A lysine on the target, a nucleotidyltransferase from the Patescibacteria group, meets the starting nanobody in several ways at once: through its charge, its backbone and close packing against an aromatic ring. It lies at one side of a mostly helical site that also offers hydrophobic and acidic patches.

Target sequence: MELSKTKKLLLDLRRATQRLEEALEAEPTQLHQDATIQRFEFTFELAWKLMRVMILDKGIEVFGPKNVIRRAAQVELINDPETWIEFLKARNLTTHVYDQPVAEEIYNQAKKFPEVVRELIERAEKEIE

Starting nanobody (VHH): QVQLVESGGGLAQAGGSLRLSCAASGRTSLIAFYAWFRQPPGKEREFVAAGRRRGDSTYYADSVKGRFTISRDNAKNTVYLQMNSLKPEDTAVYYCAAIVFDDDDDFTLKYYWGQGTQVTVSS

The two are predicted to dock like this:
Amino acid sequence: MELSKTKKLLLDLRRATQRLEEALEAEPTQLHQDATIQRFEFTFELAWKLMRVMILDKGIEVFGPKNVIRRAAQVELINDPETWIEFLKARNLTTHVYDQPVAEEIYNQAKKFPEVVRELIERAEKEIE
Amino acid sequence: QVQLVESGGGLAQAGGSLRLSCAASGRTSLIAFYAWFRQPPGKEREFVAAGRRRGDSTYYADSVKGRFTISRDNAKNTVYLQMNSLKPEDTAVYYCAAIVFDDDDDFTLKYYWGQGTQVTVSS
């Protein structure tokens, strides 16, 4: 069975969000922080790409995660684009994770991310239904 | 763009102290983090300490934690590294860095670097 691109991204985002939540509930260790950061990065990629596809389904083409986030707020897929911009900044830090101090900054943002992603998932599900 | 100038390096004895300074100029309001890196002789550059320009968050490499303290004076656009209990392995060229999220490039990181200041710790 083939799912639409939007439905596939939504399913993947739900799974990634759950895995990120599970990683955040475990006791933090150096290895756990590294795995949590990787899950945060992956979850963030799925989230902004889901927003991009849903915006395109409305006939609007935007490029890059900054512009996708801002348009997603305009079309009410998300409430707070400035919070999502902070997550984008954290995702960009992941390409420079060479030691624990950068990992801690990213981890602190990752702790806030699931609640906000769950809001996006709920709105996306309502639009598809 | 941001310019950075380090000062305060020099010779120290093991167990001694030095204080490095880094004066920032240009578009300093764009700086998200100040950081110190060092390059020991014959080794690659390594992270030492970082702090947010706005806020109280600071971060340290394990090798310097408890001995070094990063601080800043935003009125003077200056960041400091207080180095206590110096060891010979702290011998390196120390670089100040400013980290900016580039709004025009999806907030990707840009690094601005000073020229470096030599710290030598004798045994």

All structures and binding effects here are inferred by computation, and none is measured. Residues are numbered sequentially along each chain rather than by an antibody scheme. Every swap is in the binder, and each step starts from the running best.

Step 1. Say we engineer F107→L + L109→F into CDR3. Is the prediction a gain, a loss, or no real change in binding?

Result: A loss. Binder F107 lies against target K66, I85, L88 and K89, while binder L109 touches target L93 and H96. The variant cannot be placed reliably. Exchanging ring and branched side chains may spoil the fit at either spot, and the starting design stays.

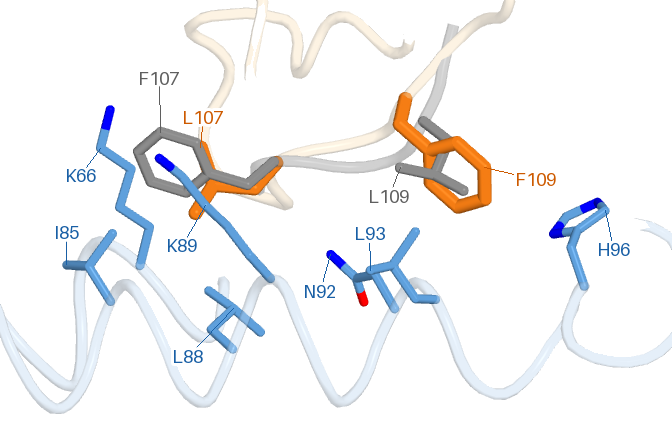
F107→L + L109→F near target K66, I85, L93 and H96, with old side chains gray, new ones orange and target residues blue. Each close-up shows one of several predicted models, with close polar atoms joined by dashes; the text counts only contacts that most of the models share.

Step 2. Is the Y59→D + Y111→D variant predicted to be a poorer binder than the running best?

Result: Yes, poorer. In CDR2, Y59 rests on target P101, E104 and E105 and hydrogen-bonds to E105; in CDR3, Y111 only grazes target H96. Both rings give way to small acids, but with no dependable model of the variant, the cause stays open.

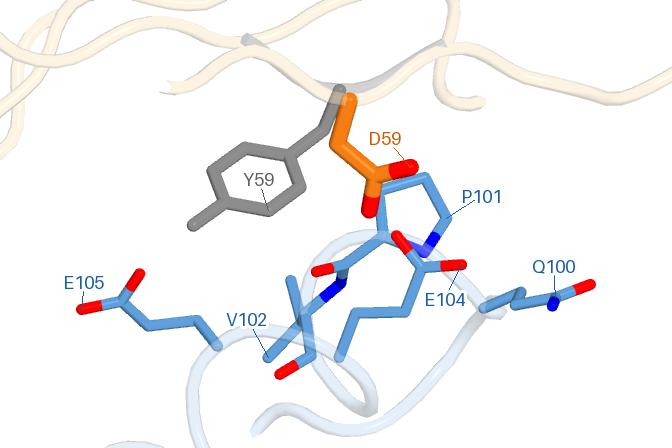
Y59→D, overlaid on the earlier pose, beside target P101, E104 and E105.

Step 3. Can you tell whether the D103→E variant is expected to bind less or more avidly than the running best?

Result: More avidly. This CDR3 residue keeps its backbone hydrogen bond to target K66, while its salt bridge moves from K66 to target R70. The extra methylene probably lets the acid reach the arginine. Although binder F107 loses contact with target L88, E103 is carried forward.

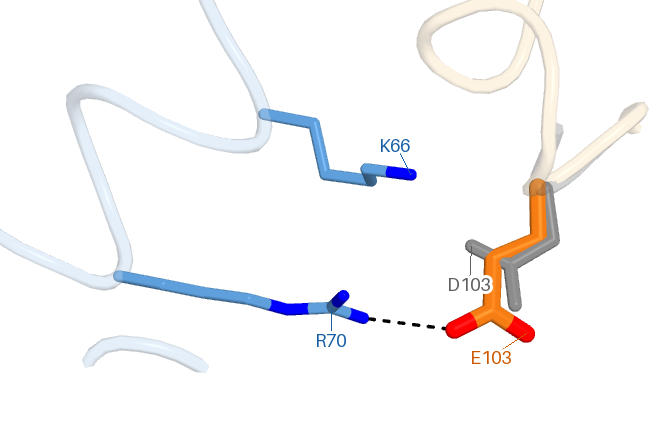
D103→E with target K66 and R70.

Step 4. Should I expect D104→G + D106→S to leave binding intact, or change it?

Result: Change it, much for the worse. In CDR3, D104 only brushes target K66, but D106 sits against target G64 and P65 and hydrogen-bonds to the K66 backbone. No clear binding mode emerges afterward. Serine may be too short for that bond, or glycine may loosen the loop.

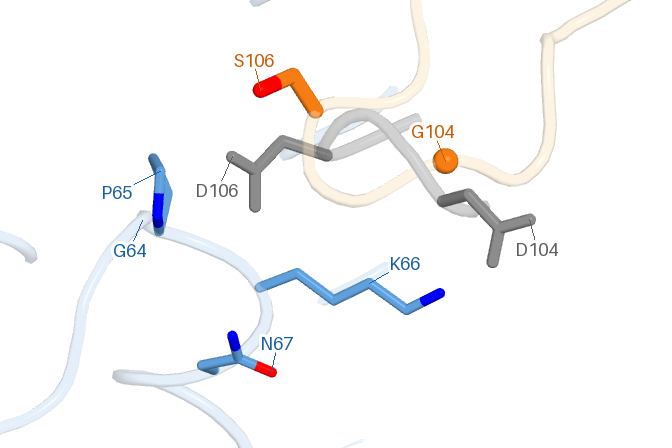
D104→G + D106→S near target G64, P65 and K66.

Step 5. With D106→Y + F107→R, would the modelled binder hold the target more firmly?

Result: No, far less firmly. Both original CDR3 residues hydrogen-bond through their backbones to target N92. The new contacts are uncertain, but removing an acid and adding a positive charge near target K66 and K89 is plausibly unfavorable.

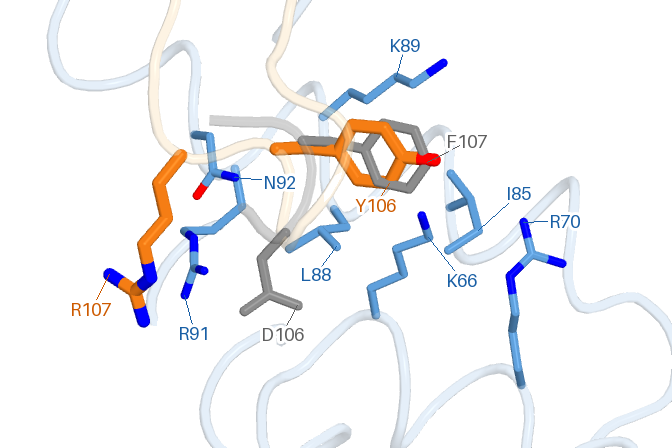
D106→Y + F107→R among target K66, R70, K89 and N92.

Step 6. Is predicted binding gained or reduced with R52→F + L109→Y?

Result: Greatly reduced. R52 in CDR2 forms a salt bridge with target E105, which phenylalanine cannot do. L109 in CDR3 fits against target N92 and L93, where tyrosine may be too bulky. The variant finds no convincing position, and either swap could be responsible.

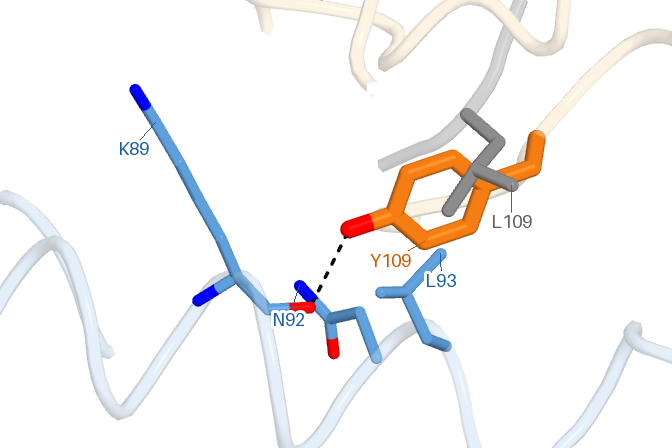
L109→Y beside target K89, N92 and L93.

Step 7. Say we build F101→I + L109→R into the binder. Gain, loss, or no real change in computed binding?

Result: A large loss. These CDR3 residues both cover target L93, and F101 also touches target K89. The variant's placement is unresolved. Losing the broad ring, or bringing a charge up to the target's leucine, may disrupt this hydrophobic contact.

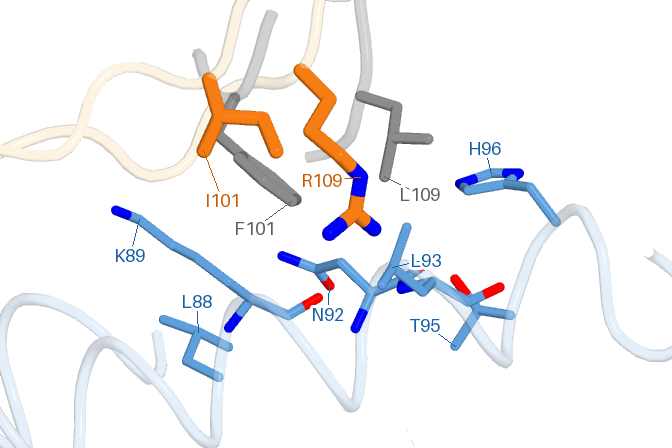
F101→I + L109→R, overlaid on the earlier pose, near target K89, N92 and L93.

Step 8. Is the F107→H variant a poorer predicted binder than the running best?

Result: Yes, far poorer. This lone swap isolates the CDR3 ring that lies on target I85, K66 and K89. Histidine yields no trustworthy complex. Being smaller and more polar, it probably makes a worse partner for the isoleucine and the lysines' hydrocarbon stems.

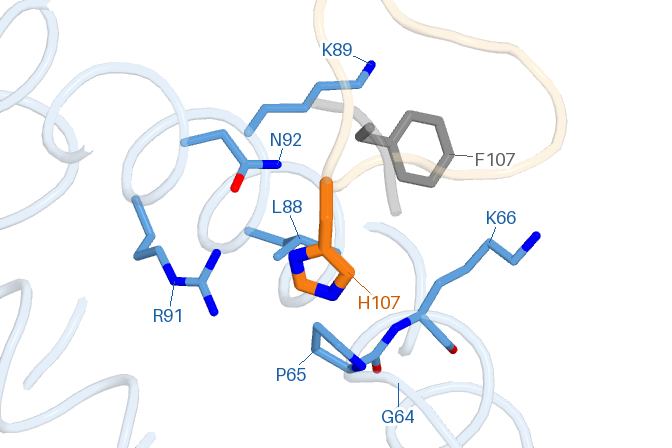
F107→H, overlaid on the earlier pose, near target K66, K89 and N92.

Step 9. Would you expect the Y59→F + F101→L variant to bind less or more avidly than the running best?

Result: Much less avidly. Phenylalanine lacks the hydroxyl with which binder Y59 can bond to target E105, and leucine lacks the flat face that binder F101 offers target K89 and L93. No reliable structure is available to separate these effects.

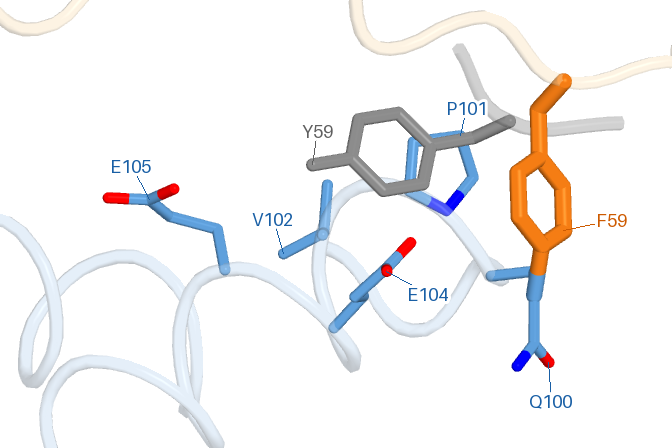
Y59→F beside target P101, V102 and E105.

Step 10. Should I expect binding to stay intact with Y59→R + D106→Y, or to change?

Result: To change, sharply for the worse. Arginine in CDR2 might seem suited to target E105, yet the variant has no well-defined pose. Like the earlier replacements of binder D106, this one removes a compact acid beside target K66, a recurring suspect that is never changed alone.

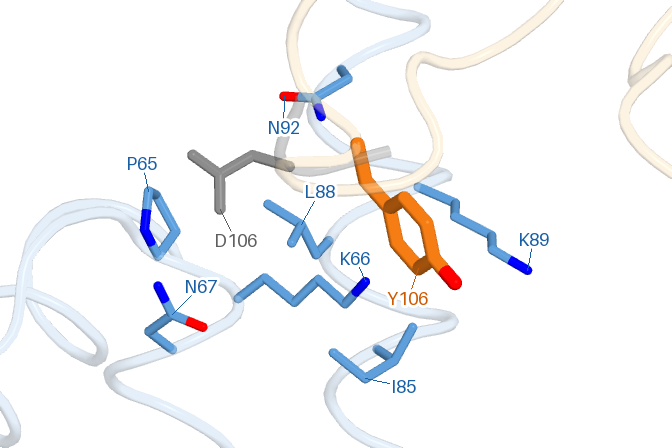
D106→Y near target P65, K66 and N92.

Step 11. Given I99→L + F101→I, would the binder be predicted to grip the target more firmly?

Result: No, far less firmly. In CDR3, I99 has no consistent target contact, whereas F101 leans on target K89 and L93. The new arrangement is uncertain. Loss of the ring is again a likely cause, though leucine could also alter the loop's shape.

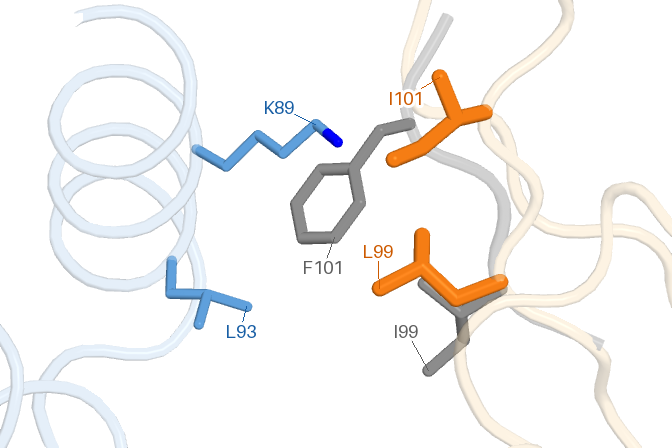
I99→L + F101→I, overlaid on the earlier pose, with target K89 and L93.

Step 12. Is computed binding gained or reduced with L109→P + Y111→F?

Result: Gained. In CDR3, P109 keeps the leucine's contacts with target N92 and L93, and F111 settles against target H96, where the tyrosine makes no lasting contact. Proline may stiffen the loop while the less polar ring packs more readily. Neither earns sole credit, and both join E103 in the running best.

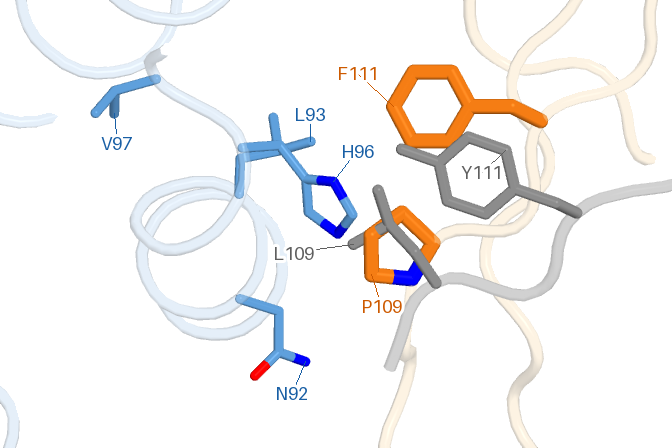
L109→P + Y111→F with target N92, L93 and H96.

Step 13. Say we introduce Y59→D + F101→Y. Gain, loss, or no real change in predicted binding?

Result: No real change. Binder D59 trades the tyrosine's hydrogen bonds with target E105 and N108 for bonds to the backbone of target A103 and E104, but sits near the like charge of E104. Binder Y101 preserves the ring's contacts with target K89 and L93. Elsewhere, binder F33 gains target V102, and binder P109 replaces F111 against target H96. Gains and costs may cancel, and neither swap is kept.

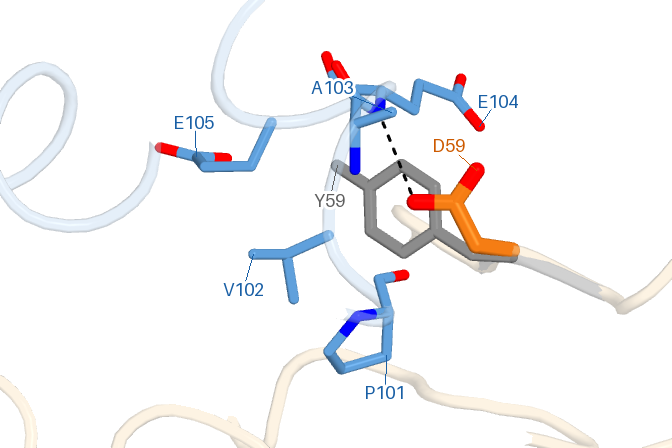
Y59→D, with the old binder overlaid on the new pose, near target A103, E104 and E105.

Step 14. Is the D106→E + F107→T variant expected to be a poorer binder than the running best?

Result: Yes, much poorer. Glutamate keeps the charge of binder D106 but may overshoot the target K66 backbone. Threonine offers far less surface than binder F107 to target K66, I85 and K89. Without a credible pose, both explanations remain tentative.

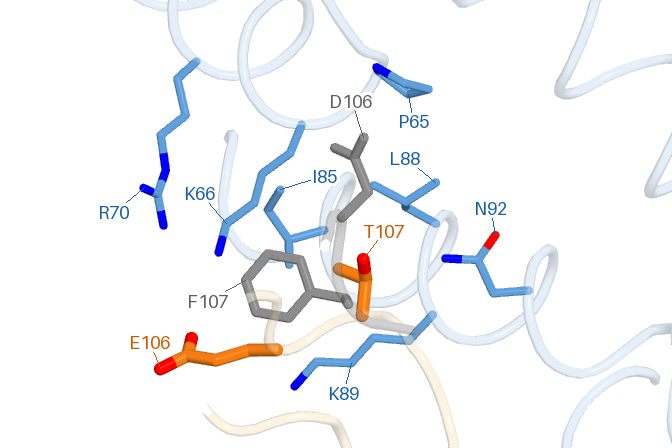
D106→E + F107→T near target P65, K66, I85 and K89.

Step 15. Can you say whether the Y59→S + E103→W variant is modelled to bind less or more avidly than the running best?

Result: Far less avidly. Tryptophan cannot keep binder E103's salt bridge to target R70, and serine removes the CDR2 ring lying on target E104 and E105. Either loss could matter, and where the variant would sit is unclear.

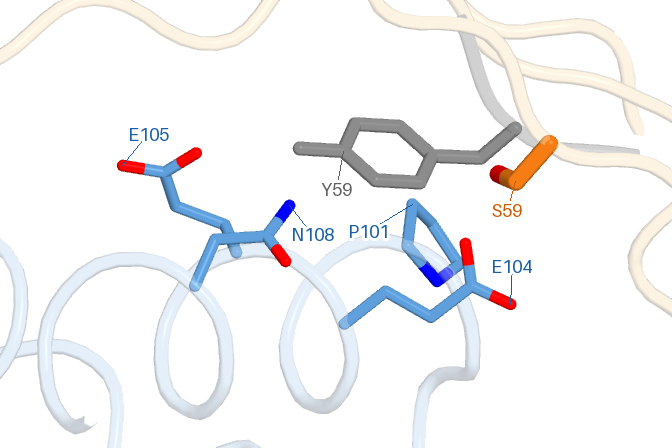
Y59→S beside target E104, E105 and N108.

Step 16. Should I expect A32→Y + F107→Y to leave binding intact, or change it?

Result: Change it, for the better. In CDR1, A32 has no stable contact, but Y32 reaches target K89 and E105 and hydrogen-bonds to E105. In CDR3, Y107 retains the phenylalanine's contacts and adds a hydrogen bond to target R70. Binder F33, R52 and I99 gain packing against target P101, E105 and L93 respectively, while binder D106 loses its bond to the target K66 backbone. Either tyrosine may drive the gain, and both are kept.

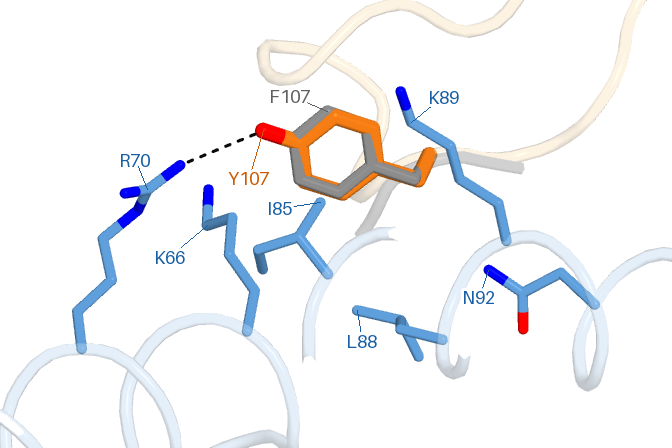
F107→Y among target K66, R70, I85 and K89.

The overall best carries A32→Y + D103→E + F107→Y + L109→P + Y111→F. It is predicted to bind far better than the start, with moderate confidence in its modelled interface.

Final sequence: QVQLVESGGGLAQAGGSLRLSCAASGRTSLIYFYAWFRQPPGKEREFVAAGRRRGDSTYYADSVKGRFTISRDNAKNTVYLQMNSLKPEDTAVYYCAAIVFDEDDDYTPKFYWGQGTQVTVSS

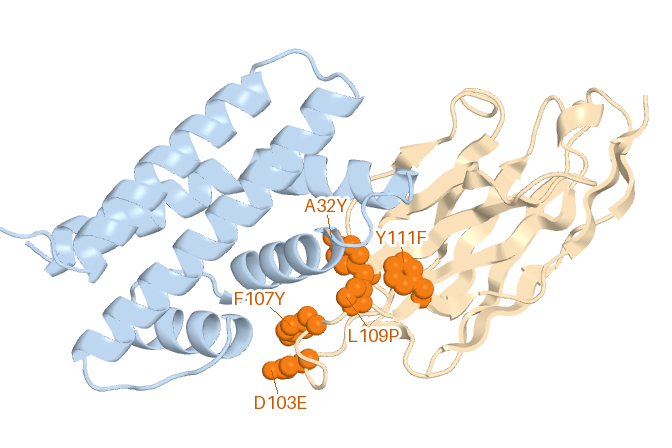
The whole final complex, with the target pale blue, the binder pale orange and side chains that differ from the start as orange spheres.

For this target, the predictions favor a CDR3 that combines acids with rings. Glutamate at binder 103 reaches target R70, and aspartate at 106 pairs with target K66 in the final model. Phenylalanine or tyrosine at binder 101 and 107 covers the surface around target I85, K89 and L93, while proline at 109 and phenylalanine at 111, favored as a pair, extend the contact to target H96. Binder Y32, R52 and Y59 supply hydrogen bonds and positive charge around target E105, although aspartate at 59 is tolerated in one combination.

The clearest thing to avoid is histidine at binder 107. On evidence from paired swaps only, the predictions also disfavor non-aromatic residues at binder 101 or 107, large side chains at 109, replacing D106, and giving up the salt bridges of R52 or E103.